# Designing an antibody Fv against a Clostridium DUF1292 protein

A tyrosine flanked by asparagine and lysine sits in a loop near the C-terminus of the target, a DUF1292 domain-containing protein from Clostridium. The starting Fv meets this loop and the neighboring strands. All structures and binding effects here come from a prediction model, so they are plausible guesses rather than measurements.

Target: MGDYKIIQIIPNTKEIYSEYISEENGDFTLPIVCFALVEYDDGSRKVIPMDIDVDGTVGPKGSDFIGITNYKIGKL

Starting Fv: VH: EVQLQESGAELMKPGASVKISCKATGYTYENNIIEWIKQRPGHSLEWIGEIDIDKGDAYYNEKVKGKVTFTADASSNTAYMQLSSLTSEDSAVYYCARFLSGNAYWGQGTTLTVSS VL: DIELTQSPATLSVTPGDSVSLSCRASQSSEWPVHWYQQKSHESPRLLIKYYTMLDSGIPSRFSGSGSGTDFTLSINSVETEDFGVYFCQQPSLNGWTFGGGTKLDIK

Here is the predicted structure of the unmutated complex.
């Protein structure tokens, strides 16, 4: 959740997931649907993964993101 | 709990083939991938490849092309690694391993000795 | 594709010393870095997962840090049971990569 703008979208074609761990929500994964080239307010740029939540919401990696993985852990 | 148990030590002659097993217990349905790792004495850990026990899909380190074949038996939840055309360079401890949901599980290791 | 370079290869210390072990990735990624300890004739043991998190049962004298391409395992006040080899590891689409290891020896 930082202020940024999307410059470019790169589709993901691989079975990879964003992994999240917190005391509140436990350990789970979300499918990565694409990568976004983003530009922050200071002009810096980064490629970030974009995942899709169970309700269909697509967004950047959120808080509690700990890395990309190739295994799936269900979220209900 | 997940446990990985490997087959026993092997003493082999050059040119032979050997098959090492890794039986997984305590597994859940969503993730059934086994990693294979080689360690020669005094050397680092070297990833050989992985197999999905349920799907049978195998992926290999480019460096082991033609040396290693993975198979699996889903009904016994067992992964197998076959090494062919053995040479002294294949003498090592071979581990099966799994990393799942922040937990690492390692077999006890299978020592392979290839002696002329 | 990604290489992990650990340094130093061997580190000789006296119990009670504090040490840092380096792991450098050839390129940055969003795949996590983990640390393992291996004692003679044993399977590797997970110490630090996801860069900084202690695995269950690991003493608090161990810590992990770093981001991007530079990662560090630190041991405050080394104890005699800490001697062995330490490996960093990073998964990727192309499988697992291990560093070359750092051997921690008694001086």

Binder residues carry H: or L: for the heavy or light chain, and target residues have no prefix. Numbering is sequential along each chain.

Initially the tyrosine, Y71, touches H:N31, H:F99 and H:L100 and hydrogen-bonds to L:Y50. CDR-L1 lies along G67 to N70, with L:E30 making a backbone hydrogen bond to I68. Each design mutates the parent sequence, meaning the best so far.

## The K46/K61 patch and the CDR3 loops

Design 1 combines H:L100->N, L:E30->L and L:L93->V and is predicted to be neutral, so the parent sequence stays. L:L30 gives up the salt bridges to K46 and K61 and the F65 contact, but keeps P49 and the I68 backbone bond. In the CDR3 loops, H:N100 only grazes Y71, and L:V93 holds I16 without K14. New contacts from H:I33 and H:E35 to Y71, and from H:E50 to N70, may compensate.

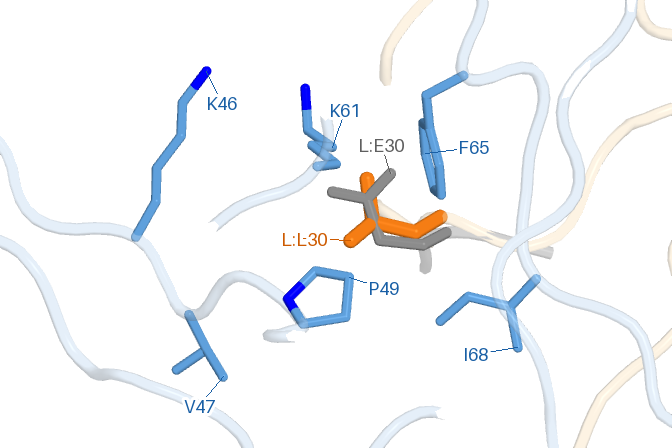
L:E30->L near K46, K61 and I68, with the old side chain gray, the new one orange and target residues blue. Only one of the repeated predictions is pictured each time, with dashes for its possible hydrogen bonds; a bond that most other predictions lack is treated as absent in the text.

Design 2, H:S101->V with L:L93->D, is strongly disfavored by the calculation. No reliable pose emerges. Valine lacks the hydroxyl that probably bonds to D27, and aspartate brings charge where leucine lies against K14 and I16, so either could be responsible.

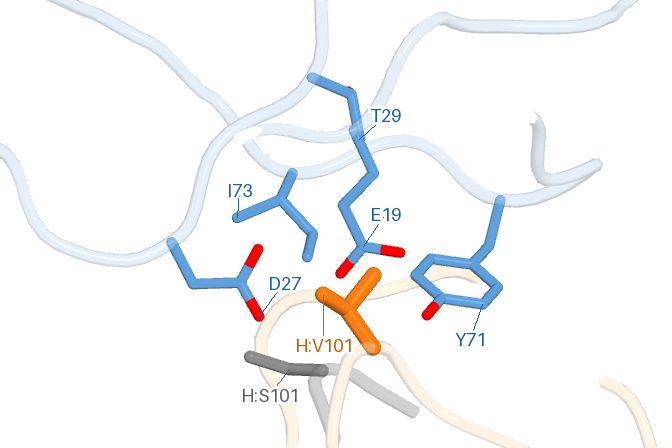
H:S101->V overlaid on the parent's pose, near E19, D27 and Y71.

## The CDR2 edges

Design 3, H:E50->Y with L:Y51->L, is expected to hurt. The original residues only brush N70 and I66, respectively, and the variant's placement is uncertain, so contacts do not explain the loss.

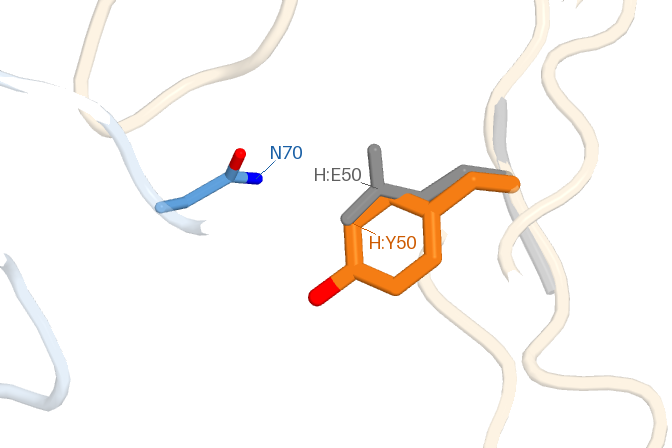
H:E50->Y overlaid on the parent's pose, beside N70.

## CDR-L1 and the surroundings of Y71

Design 4 makes H:F99->Y, L:E30->S and L:L93->A, a large predicted loss. The complex has no dependable geometry. Serine and alanine plausibly leave too little side chain to cover the surfaces around F65 and I16.

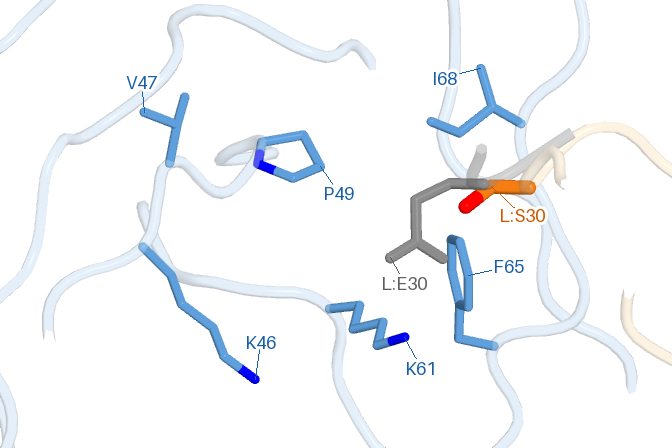
L:E30->S with K46, P49, K61, F65 and I68.

Design 5 pairs H:F99->Y with L:E30->W and is predicted to be neutral, so neither is kept. H:Y99 still contacts Y71. The tryptophan trades salt bridges for broad packing across K46 to P49, K61, F65 and I68, plus a hydrogen bond to the V47 backbone. H:I33 and H:E35 engage Y71, but H:L100 leaves it and H:S101 loses its D27 bond, perhaps cancelling the gains.

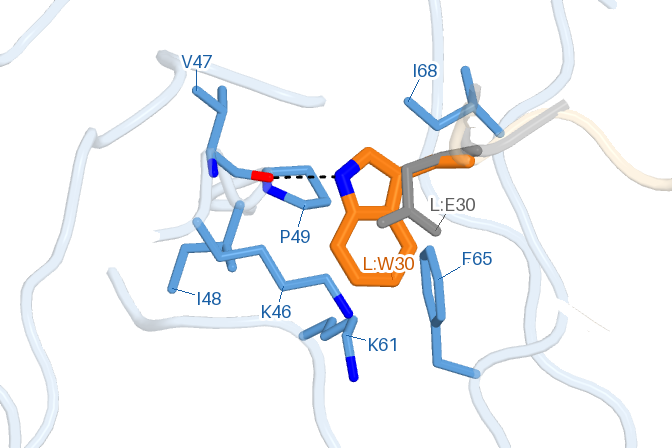
L:E30->W with K46 to P49, K61, F65 and I68.

Design 6, carrying H:S101->R, H:G102->S and L:E30->D, is predicted to be highly deleterious. Without a trustworthy pose, explanations are tentative. Larger residues may crowd CDR-H3 near D27, and aspartate may be too short to reach K46 and K61.

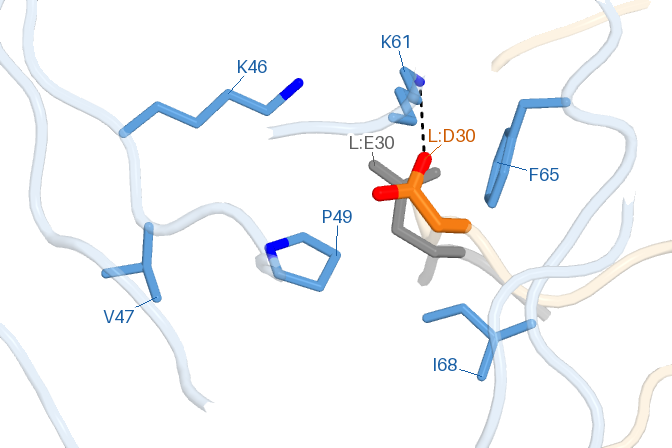
L:E30->D near K46, K61 and I68.

Design 7 introduces H:N31->Y, H:S101->G and L:Y50->W and is expected to reduce affinity sharply. The Fv cannot be placed reliably. Each replaced residue makes hydrogen bonds in the parent sequence: H:N31 to the K72 backbone, H:S101 to D27, and L:Y50, in CDR-L2, to E19 and Y71. Disturbing them together is a likely cause.

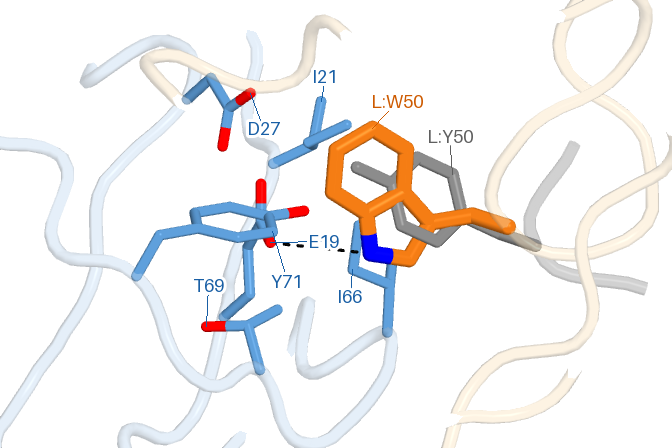
L:Y50->W among E19, I21, I66 and Y71.

Design 8, H:F99->R with L:L93->M, is a predicted gain and becomes the parent sequence. Arginine takes over the packing against Y71, where its cationic group could suit the aromatic ring, while methionine retains K14. H:L100 leaves Y71, but H:I33 now rests against it, H:E35 hydrogen-bonds to it, and H:N31 bonds to the N70 backbone. The H:I33 and H:E35 contacts also appear in the neutral designs, so they alone are unlikely to explain the gain.

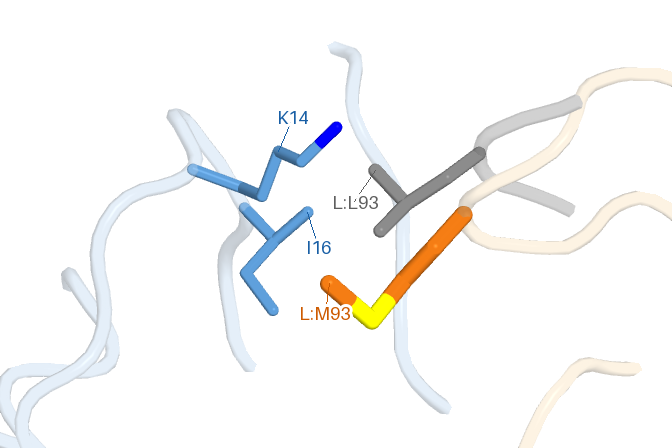
L:L93->M beside K14 and I16.

Design 9, H:E35->F with H:E50->S, is strongly disfavored by the calculation. In the parent sequence these glutamates hydrogen-bond to Y71 and N70, respectively. The variant finds no convincing pose, possibly because phenylalanine cannot replace such a bond and serine lacks the reach.

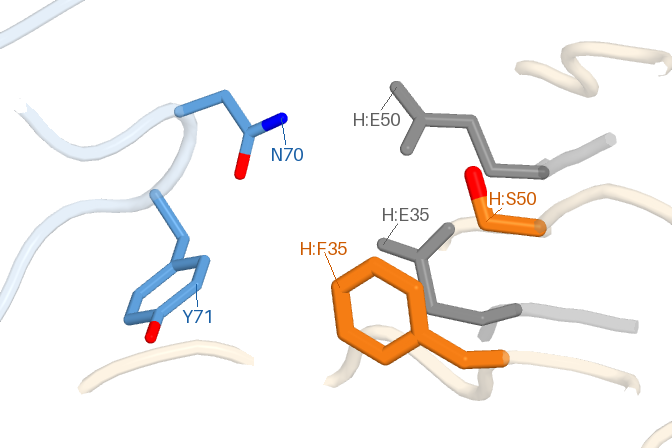
H:E35->F and H:E50->S with N70 and Y71.

## CDR-H1 and the light-chain loops

Design 10 combines H:I33->M with the reversion L:M93->L and is expected to hurt badly. L:L93 regains I16, but H:M33 has no stable contact, H:N31 loses its bonds to the N70 and K72 backbone, and H:E30 leaves K72. This suggests that the branched isoleucine helps seat CDR-H1, although its effect is not isolated.

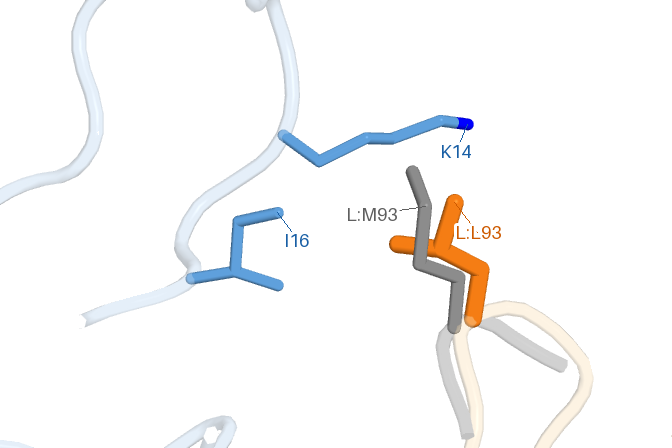
L:M93->L beside K14 and I16.

Design 11 makes H:E30->T, L:E30->W and L:P91->E and is predicted to be beneficial, so all three enter the parent sequence. L:W30 again spreads over the patch around I48, P49 and F65 and bonds to the V47 backbone. An indole seems well suited to these nonpolar groups and the nearby lysine stems. In CDR-L3, L:E91 reaches Y71, where proline has no lasting contact, while L:W96 bonds to Y71 and the L:S92 backbone to N70. H:T30 keeps K72 and I73 but drops the G74 bond, and H:E50 loses its bond to N70. Since tryptophan also appears in neutral design 5, any benefit may depend on the accompanying residues.

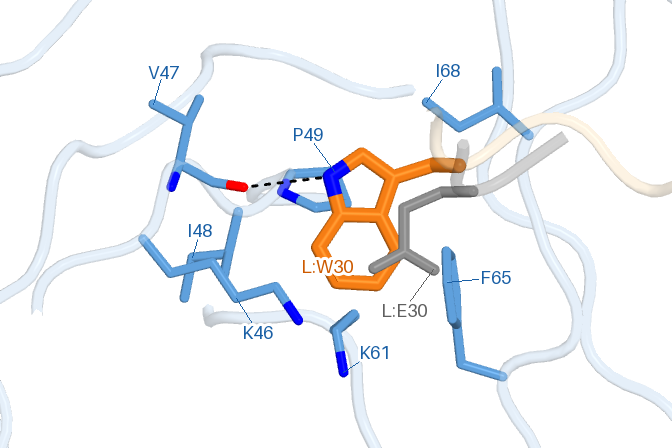
L:E30->W with V47, I48, P49, F65 and I68.

Design 12, H:N31->Q with H:G102->L, is expected to leave affinity about unchanged and is not carried forward. Glutamine turns a glancing contact with K72 into packing and a bond to its backbone. Leucine keeps the backbone bond to D27 and reaches I21, but L:Y50 loses I21, so that contact may simply change hands.

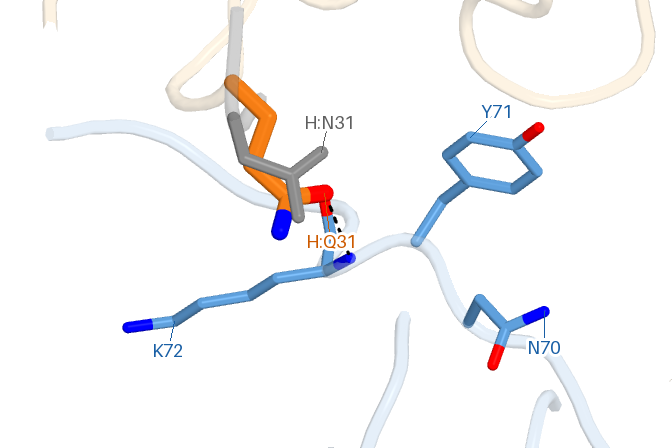
H:N31->Q alongside N70, Y71 and K72.

Design 13, with the reversions L:W30->E and L:M93->L, is a large predicted loss. Position L:93 keeps the same partners. Glutamate restores the salt bridges but gives up I48, P49 and the V47 bond, suggesting that broad coverage matters more here than charge pairing.

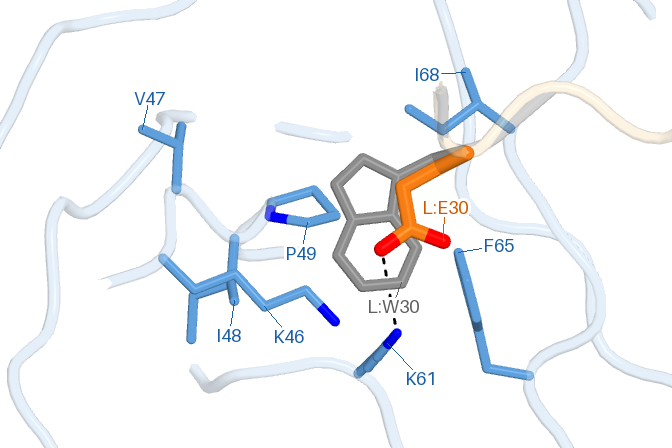
L:W30->E with K46, V47, I48, P49 and K61.

Design 14, L:E91->D with L:M93->V, is expected to enhance affinity and becomes the parent sequence. Both shorter side chains withdraw to marginal contact, L:D91 from Y71 and L:V93 from K14 and I16, while H:T30 gains a bond to the K72 backbone. Less bulk in CDR-L3 may let the Fv settle better, but the local contacts do not explain the gain.

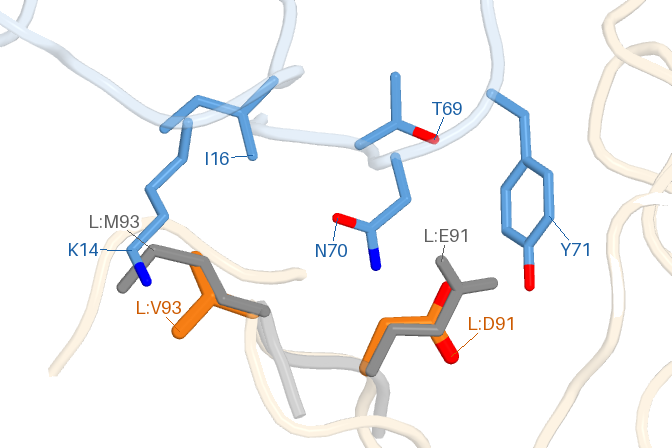
L:E91->D and L:M93->V near K14, I16, N70 and Y71.

## The N70 to K72 backbone and the strands

Design 15, H:N31->D with L:Y51->P, is predicted to be deleterious. H:D31 loses the bonds to the N70 and K72 backbone, perhaps because a carboxylate cannot donate to carbonyls as an amide can. H:T30 also loses its K72 bond. Proline removes a faint I66 contact and may distort CDR-L2.

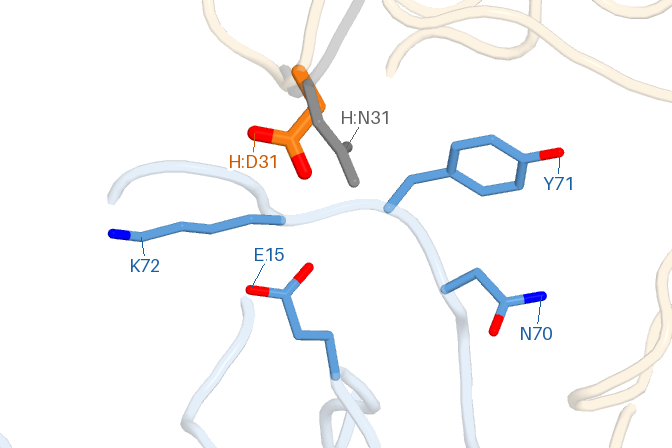
H:N31->D near E15, N70, Y71 and K72.

Design 16 carries H:Y29->F, H:R99->K and L:Y50->E and is heavily disfavored by the calculation. H:K99 still contacts Y71, and H:F29 sheds only marginal contacts with K72 to G74. The likeliest cause is L:E50, which keeps I66 but loses I21 and replaces the hydrogen bond to E19 with a close pair of negative charges.

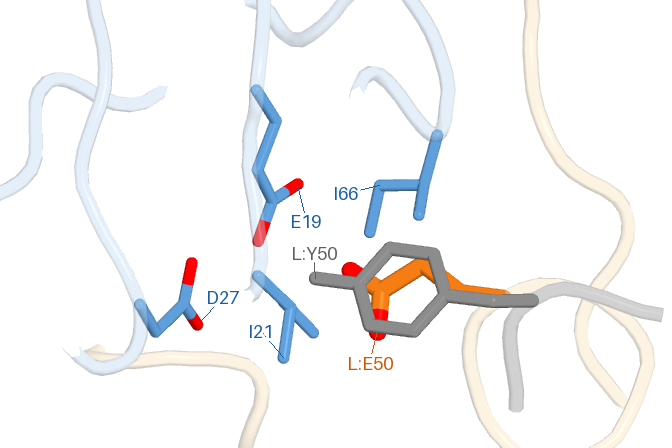
L:Y50->E among E19, I21, D27 and I66.

Design 17 restores starting residues through H:R99->F, L:W30->E and L:V93->L and is expected to reduce affinity greatly. H:F99 no longer holds Y71, and L:E30 exchanges I48 and the V47 bond for salt bridges. The bonds from H:T30 to K72, H:N31 to N70 and L:W96 to Y71 also disappear. New packing by L:L93 on K14, H:L100 on I73 and H:S101 on D27 apparently cannot compensate.

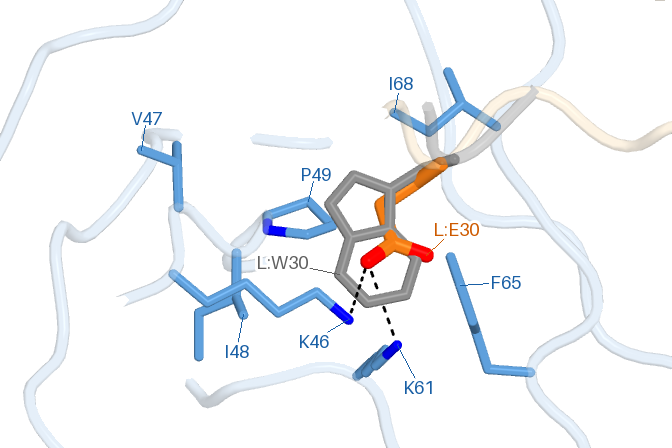
L:W30->E with K46, I48, K61, F65 and I68.

## The whole interface

Design 14 is the best overall, with a confidently modelled interface and a large predicted gain over the start. It carries H:E30->T, H:F99->R, L:E30->W, L:P91->D and L:L93->V.

Final Fv: VH: EVQLQESGAELMKPGASVKISCKATGYTYTNNIIEWIKQRPGHSLEWIGEIDIDKGDAYYNEKVKGKVTFTADASSNTAYMQLSSLTSEDSAVYYCARRLSGNAYWGQGTTLTVSS VL: DIELTQSPATLSVTPGDSVSLSCRASQSSWWPVHWYQQKSHESPRLLIKYYTMLDSGIPSRFSGSGSGTDFTLSINSVETEDFGVYFCQQDSVNGWTFGGGTKLDIK

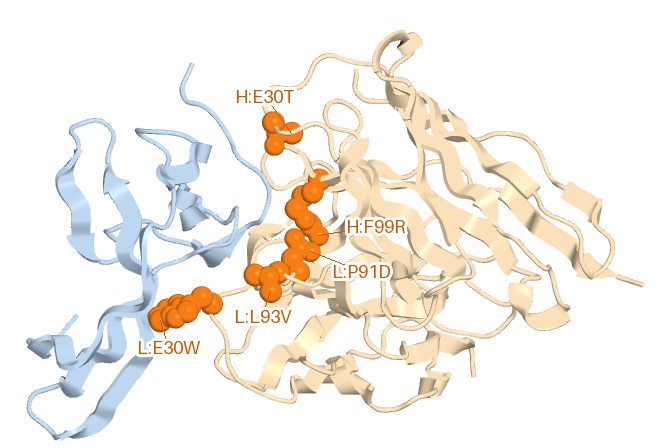
The final complex, with the target pale blue, the binder pale orange and side chains that differ from the start as orange spheres.

Every design changes several residues, so preferences at single positions remain inferences. The predictions favor surrounding Y71 with packing from H:I33 and H:R99 and hydrogen bonds from H:E35 and L:W96. The rest of that loop suits small, uncharged polar residues: H:T30 and H:N31 bond to its backbone, and the L:S92 backbone bonds to N70.

On the strands, the predictions favor aromatics. L:W30 covers the patch around I48, P49 and F65 while bonding to the V47 and I68 backbone, L:W31 spans I16 and I68 to N70, and L:Y50 combines a hydrogen bond to E19 with packing on I21 and I66. Compact side chains, L:D91 and L:V93, are favored together at the edge.

The calculations disfavor designs that put an acid at L:50 or H:31, replace H:I33 or H:E35, or give up serine at H:101. They also disfavor those that return leucine to L:93 or trade L:W30 for salt bridges to the target's lysines.